The target is glycoprotein-N-acetylgalactosamine 3-beta-galactosyltransferase 1-like, from Ptychodera flava.

Target sequence: MLFLSSETNQNQTLIGLNVKITEGRHFIWGKVKAAYKYIYEHHINDTDWFMKADGDTYVIVENLRKVLEQESTTQLMLFCNRVRNPNNLNVTHADGSAGYVISKAASRKLVEIGLKNDSLCSPEEQGPDDIKLSQCLERLGVPHRDSRDEHGKQRFFHFSVEMYFNMSVSYYRDKIEYYPTVQVGWYNLLSKL

Starting minibinder: MSLIKLDAINLGMVVLFIIQDEKGRRAIIIEDSDDKEKAEKAIDKMIEEYNKNPDSIVFLGLN

Co-folded model of the target and the binder:
């Protein structure tokens, strides 16, 4: 391994390189799996919903709360912006940049069954967490809900609302979103739905 | 309507934020960040903006 050759410089460097490689963006799937295991061991009994976010995620918190208030934590659920993979439009998954939410029941099944079975959840530490989690949850029978509101507005955003108003993202909306945004540029400050 | 942050748990590669609403309901936000202080500032800003105006759109980006 290349970081092993760097390891010989100093003990602190060796530890840092190993940690950084396993904690780098390329290893996000491994990090997310570890997070769900930790949550299961320490927090599963007193927490109802589990959201994944990153530095690109836009959140309309009140809109999310309204959906989650209507749903039971005992149901297997994944809420996300479901997208087609740009490299294979027949494959769908959660858009990780838009964030996603799983129910308590889905989190339990993920850890208790999925992460213990390599044919359900990838045993690799490398890879995109949104694609790999989506594949794992689908194999576990976790249903995806159409997370749009009653007017066809998204609740999970990869882009700012202003960029959706700008037609430069029309390909994403029209071809990549599985449940496409019905209207563009009609978000207003009062609704922000 | 209000949110509070109950805890921030650094797992080294991701940070877990335990969020509670006014009804005592809890959620965990899993954020992939190698900079806990930046991640915490982003979450604290999200909470502040929500508590000021629940209709706010919050960008969690740290850049």
């Amino acid at each position: 391994m290349l970081f092993l050759s760097s390891e010989t410089n100093q003990n602190q460097t060796l530890i840092g390189l190993n940690v950084k490689i396993t904690e780098g963006r390329h290893f996000i799937w491994g990090k997310v799996k570890a997070a769900y295991k930790y949550i299961y061991e320490h927090h599963i009994n007193d927490t109802d919903w589990f959201m994944k976010a990153d530095g690109d995620t836009y959140v309309i918190v009140e809109n999310l709360r309204k959906v989650l208030e209507q749903e039971s934590t005992t149901q297997l659920m994944l809420f996300c912006n479901r997208v087609r993979n740009p490299n294979n439009l027949n494959v769908t998954h959660a858009d990780g940049s838009a964030g996603y939410v799983i129910s308590k029941a889905a989190s339990r099944k993920l850890v208790e069954i999925g992460l213990k079975n390599d044919s359900l959840c990838s045993p690799e530490e490398q890879g995109p967490d949104d694609i790999k989690l989506s594949q794992c949850l689908e194999r576990l029978g976790v249903p995806h809900r159409d997370s749009r509101d009653e007017h066809g507005k998204q609740r999970f955003f990869h882009f700012s609302v202003e960029m959706y108003f700008n037609m430069s993202v029309s390909y994403y909306r029209d071809k990549i979103e599985y449940y496409p945004t019905v209207q563009v540029g009609w978000y207003n400050l009062l609704s922000k739905l | 309507m209000s949110l509070i942050k109950l805890d921030a748990i650094n797992l080294g590669m991701v940070v877990l934020f335990i969020i509670q609403d006014e009804k005592g309901r809890r959620a965990i936000i899993i954020e992939d960040s190698d900079d806990k202080e930046k991640a915490e500032k982003a979450i604290d800003k999200m909470i502040e903006e929500y508590n000021k105006n629940p209709d706010s759109i919050v960008f969690l980006g740290l850049n």

All structures and binding outcomes here are computed predictions, not measurements.

The first step mutates the binder from I to L at position 28 and G to R at position 61. I28 lies against target I39, H43, T47 and F50, its backbone hydrogen-bonded to W49 and M51; G61 grazes target G55 and T57. Predicted affinity stands far below that of the running best, the starting design. No reliable pose emerges, so contacts cannot explain the loss.

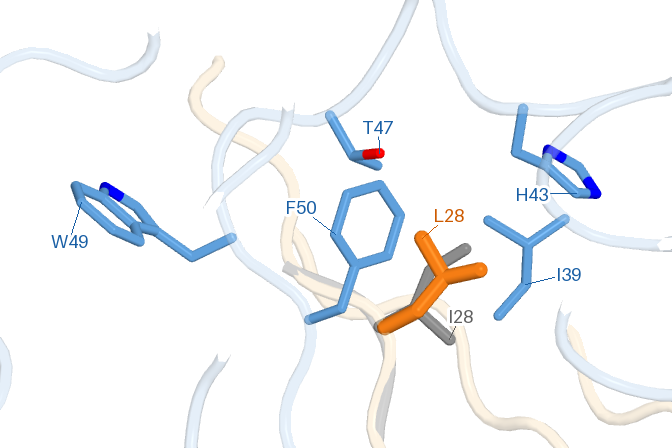
I to L at position 28, with the old side chain gray, the new orange, and target residues including I39, H43 and F50 blue. Dashes in these pictures mark polar contacts in a single prediction; only those that persist from model to model count as bonds in the text.

Next come A to L at position 27 and M to R at position 46. A27 skims target T47 and W49, and M46 rests on target V61. The model flags this pair as probably much looser, with no dependable pose. Placing a charge against valine may be costly.

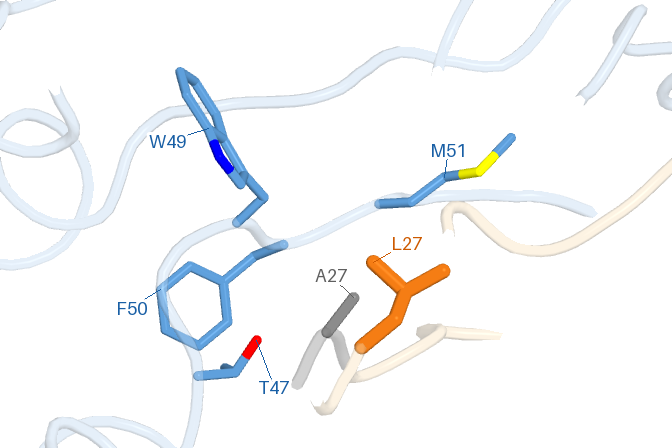
A to L at position 27, near target T47, W49 and M51.

Step three makes I to D at position 57 and G to R at position 61. I57 touches target Y58, I60 and V161, while G61 has only its glancing contacts. Modeling suggests a gain in affinity, and both mutations carry forward. D57 keeps target I60, and R61 meets target Y58 and forms a salt bridge with E162. Since arginine is tolerated here, the first loss probably came from leucine, whose branching may fit position 28 poorly.

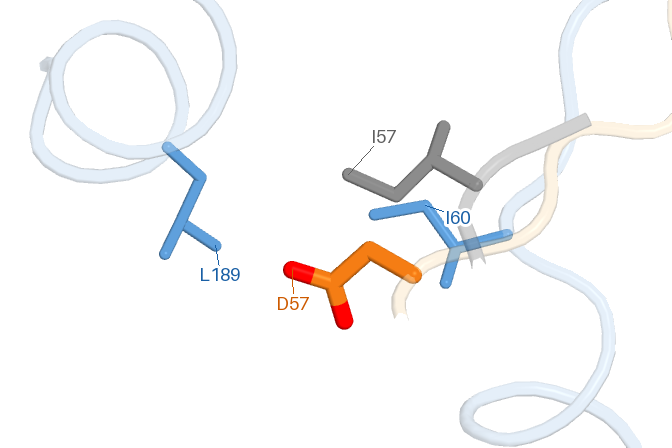
I to D at position 57, near target I60 and L189, with the old binder overlaid on the new pose.

Now take M to E at position 13 and A to M at position 27. M13 contacts target G24 and K31; A27 contacts target W49. Computed affinity stands above that of the running best, so both are kept. E13 stays against target K31, whose charge it complements, and M27 reaches target W49, M51 and V101, plausibly filling hydrophobic space that alanine leaves empty.

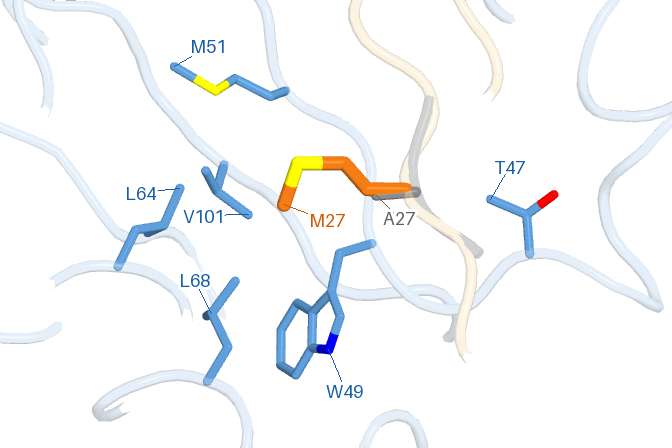
A to M at position 27, among target W49, M51 and V101.

Step five tries E to Q at position 13, beside target K31, and M to F at position 46, on target V61. The prediction flags it as probably looser. Both contacts persist, but binder M27 loses target V101. Either the missing charge or the rigid ring could be responsible.

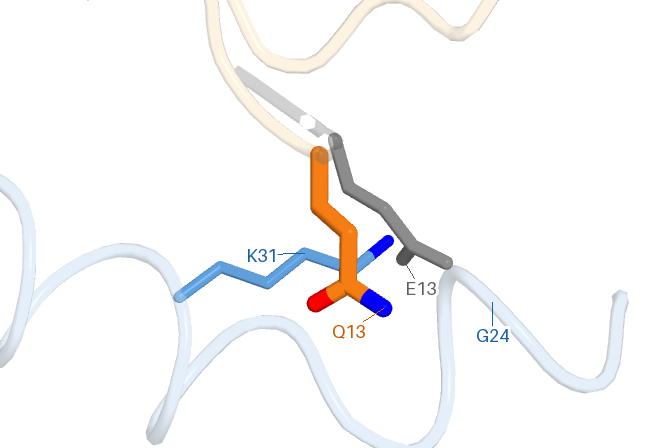
E to Q at position 13, beside target G24 and K31.

Consider R to K at position 26 with M to Q at position 27. R26 forms a salt bridge with target D46 and backbone bonds with D48 and W49; M27 occupies its hydrophobic patch. Modeling suggests a large loss of affinity, and no trustworthy pose results. Polar glutamine probably suits that patch badly, though lysine may contribute.

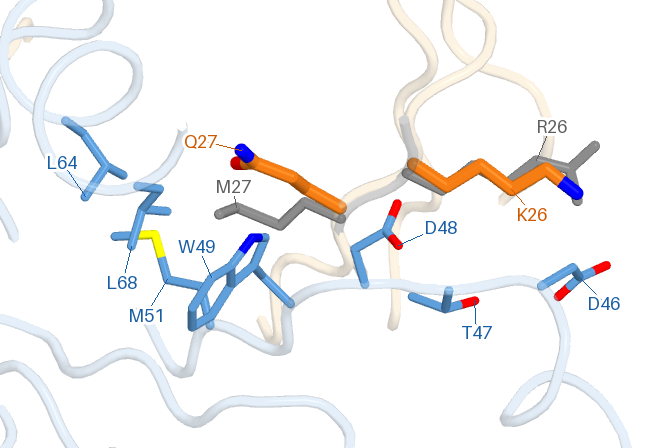
R to K at position 26 and M to Q at position 27, overlaid on the earlier pose near target D46, W49 and M51.

Step seven makes I to M at position 29 and L to E at position 62. I29 brushes target M51 and A53; L62 sits against target A53 and D54. Expected affinity falls below that of the running best. The pose shifts, with M29 settling on target M51 and E62 only grazing target G55. Repulsion from target D54 is a plausible cause.

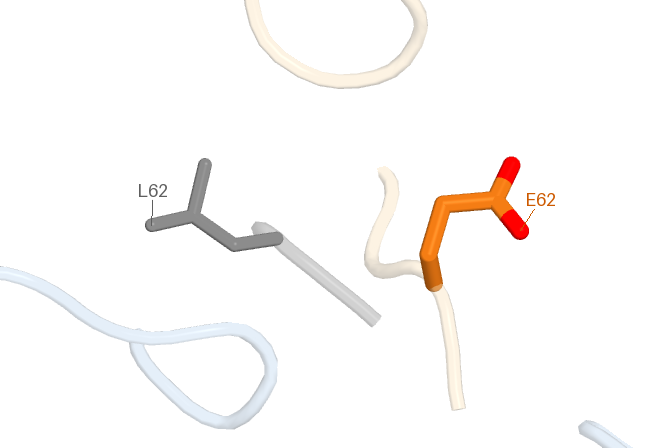
L to E at position 62, with the old binder overlaid on the new pose.

Next are I to P at position 9, against target Y38 and H43, and M to I at position 46, against target V61. The model flags the variant as probably far looser. The binder moves, and neither new residue holds a steady contact. Proline lacks a backbone amide hydrogen and may disrupt the first strand, while isoleucine suits a helix less well than methionine.

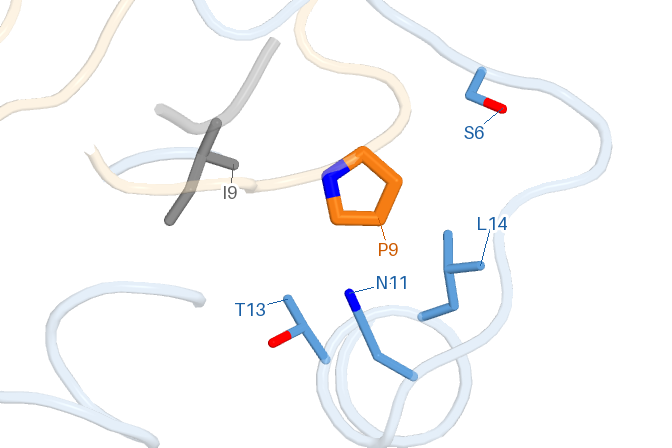
I to P at position 9, near target N11, T13 and L14, with the old binder overlaid on the new pose.

Step nine pairs V to I at position 14 with F to V at position 59. V14 lightly touches target I28, K31 and A35; F59 covers target Y58, I60 and V161. Modeling suggests the binder gains affinity, and this becomes the running best. I14 fits against target K31, V32 and A35, while binder V59 keeps only target Y58. The extra carbon at 14 may improve packing on the target helix, but neither mutation is tested alone.

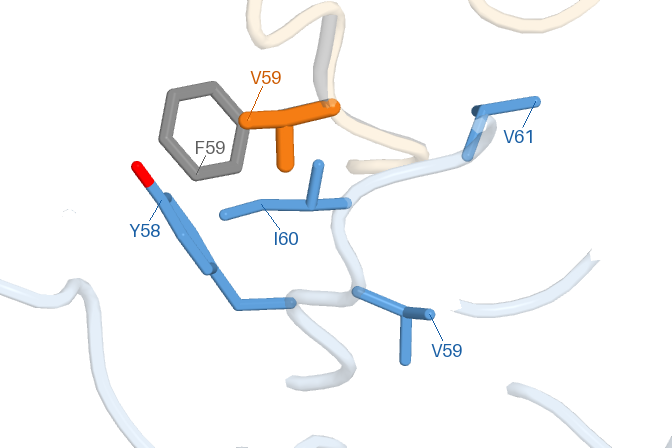
F to V at position 59, near target Y58 and I60, with the old binder overlaid on the new pose.

Then come L to M at position 11 and E to A at position 22. L11 lies on target A35 and Y38; E22 forms a salt bridge with target R65. Predicted affinity stands below that of the running best. M11 keeps both neighbors but A22 has no stable partner, which points to the lost bridge.

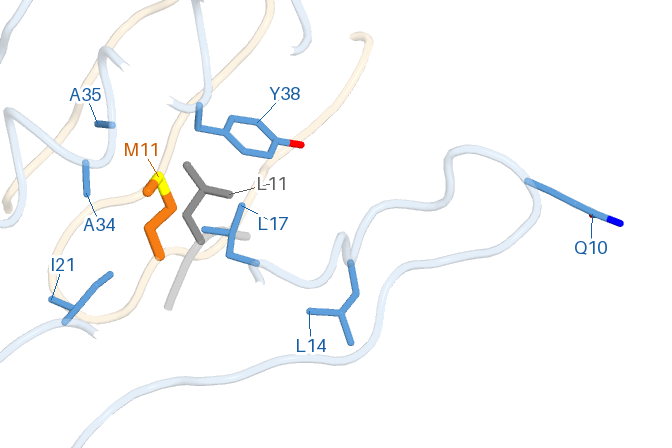
L to M at position 11, near target A34, A35 and Y38.

Step eleven makes L to F at position 11, on that same patch, and V to I at position 58, whose backbone bonds to target V61. It is flagged in the model as probably looser. These contacts survive, but binder I9 loses target H43 and binder I14 loses target A35. The ring may be displacing its neighbors.

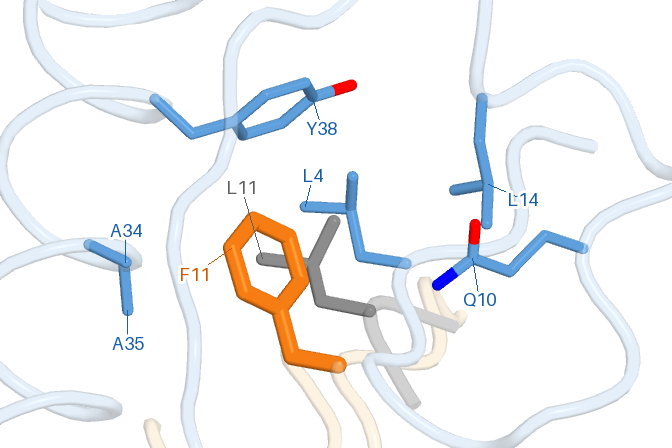
L to F at position 11, near target L14, A35 and Y38.

Now try E to D at position 13, against target K31, and E to L at position 31, which skims target A53, D54 and G55. Modeling suggests affinity is roughly retained, and the running best stays. D13 forms a salt bridge with target K31 and L31 rests on target A53 and D54, but binder D32 loses its bridge to target K52. Gains and losses may cancel.

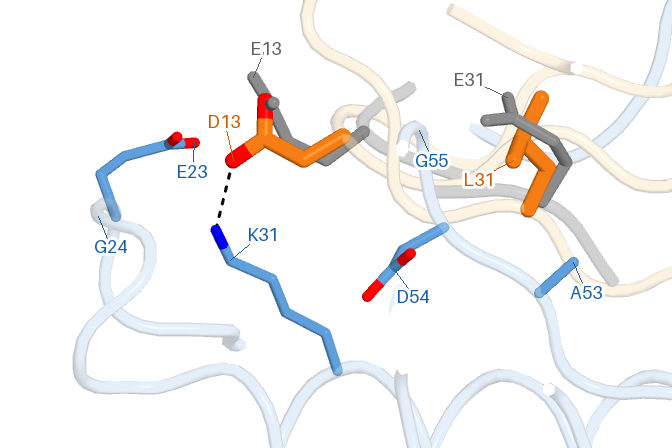
E to D at position 13 and E to L at position 31, near target K31, A53 and D54.

Step thirteen makes K to Y at position 5, which has no lasting target contact, and E to Y at position 13, beside target K31. Computed affinity drops far below that of the running best. Y5 remains unengaged, and Y13 adds a hydrogen bond to target E23. However, the pose shifts and binder I9, L11 and I14 lose helix contacts, perhaps to accommodate the bulk at 13.

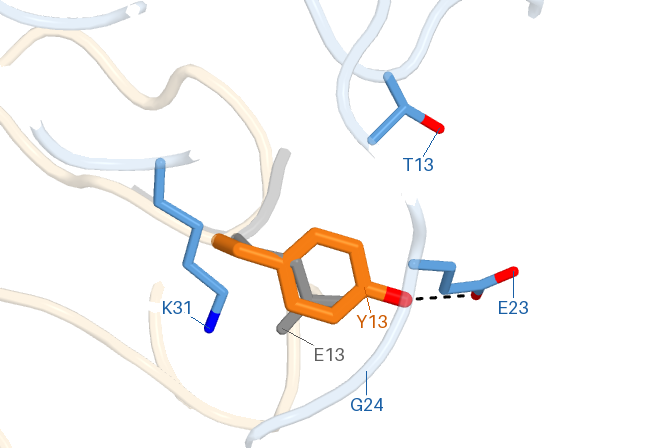
E to Y at position 13, near target E23, G24 and K31.

Next come I to V at position 14, on target K31, V32 and A35, and I to Q at position 30, on target Y36, I39 and K52. The prediction flags probably looser binding. V14 keeps only target K31. Q30 retains its backbone bonds and hydrogen-bonds to target D129, but leaves Y36 and I39. The polar bond apparently cannot repay the lost hydrophobic packing.

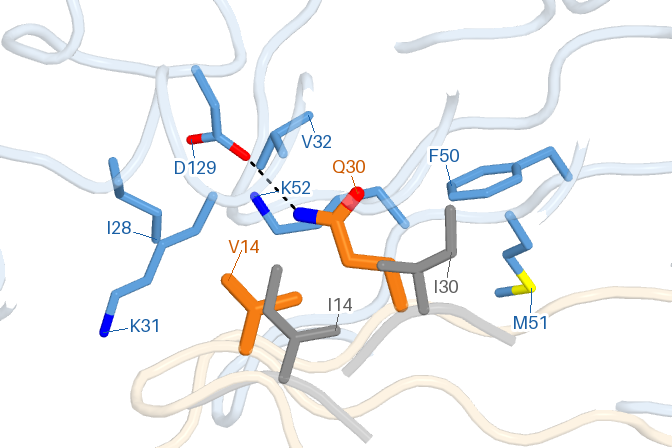
I to Q at position 30 and I to V at position 14, near target K31, K52 and D129.

Step fifteen makes V to L at position 58, backbone-bonded to target V61, and R to S at position 61, against target Y58. Modeling suggests the binder loses affinity. Both contacts remain, though binder L60 loses target M51. Serine may cover the tyrosine less well, but the contacts leave the cause unclear.

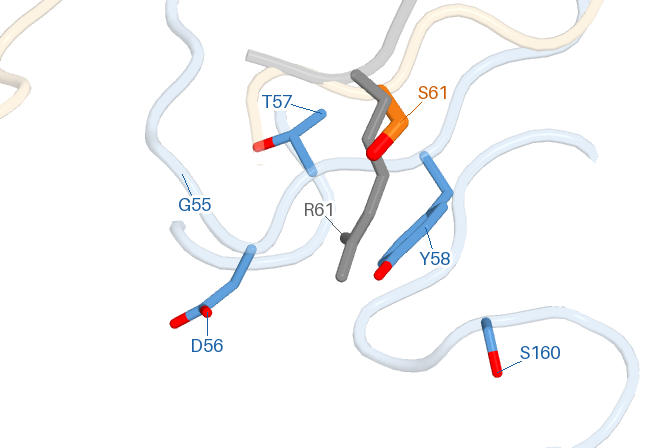
R to S at position 61, near target G55, T57 and Y58.

Consider D to P at position 57, on target I60, and V to P at position 58, bonded to target V61. Expected affinity stands below that of the running best. Both prolines merely graze the target. The backbone bond at 58 disappears, probably because proline cannot donate one or bends the loop away.

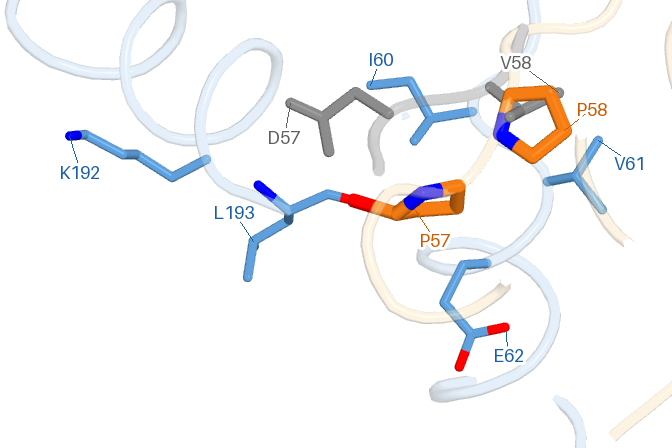
V to P at position 58 and D to P at position 57, near target I60, V61 and E62.

Step seventeen makes V to G at position 58, with that same backbone bond, and V to Y at position 59, on target Y58. The model flags it as probably looser. Y59 adds target I60, but G58 loses the bond, perhaps because glycine leaves the loop too flexible.

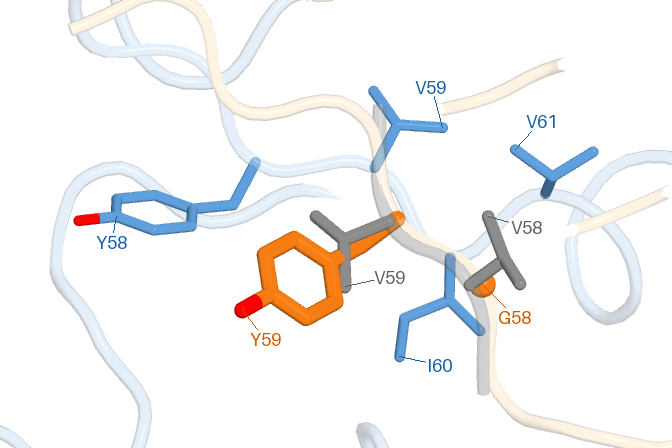
V to Y at position 59 and V to G at position 58, near target Y58, I60 and V61.

The overall best is the design from step nine, predicted to bind far better than the start. It carries E13, I14, M27, D57, V59 and R61.

Final sequence: MSLIKLDAINLGEIVLFIIQDEKGRRMIIIEDSDDKEKAEKAIDKMIEEYNKNPDSDVVLRLN

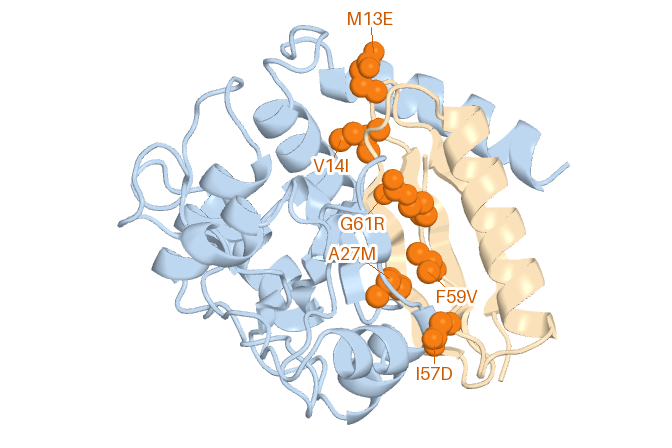
The final complex, with the target pale blue, the binder pale orange and the mutated side chains as orange spheres.

What does this target want? The predictions favor a binder strand, positions 26 to 30, paired backbone to backbone with target D48 to A53. It carries arginine at 26 for target D46, methionine at 27 for the patch around target W49, and isoleucines at 28 and 30. Along the target helix from K31 to H43, they favor aliphatic side chains at binder 9, 11 and 14, with an acid at 13. Near target V61 and R65, they favor keeping binder M46 and E22. In the binder's terminal loop, the preferred combination is D57, V58, V59, R61 and L62, with the backbone bond at 58 intact.

Because mutations come in pairs, individual preferences remain inferences. With that caution, the predictions argue against glutamine at hydrophobic positions 27 and 30, aromatic rings at 11, 13 and 46, an acid at 62, proline at 9, and proline or glycine at 58.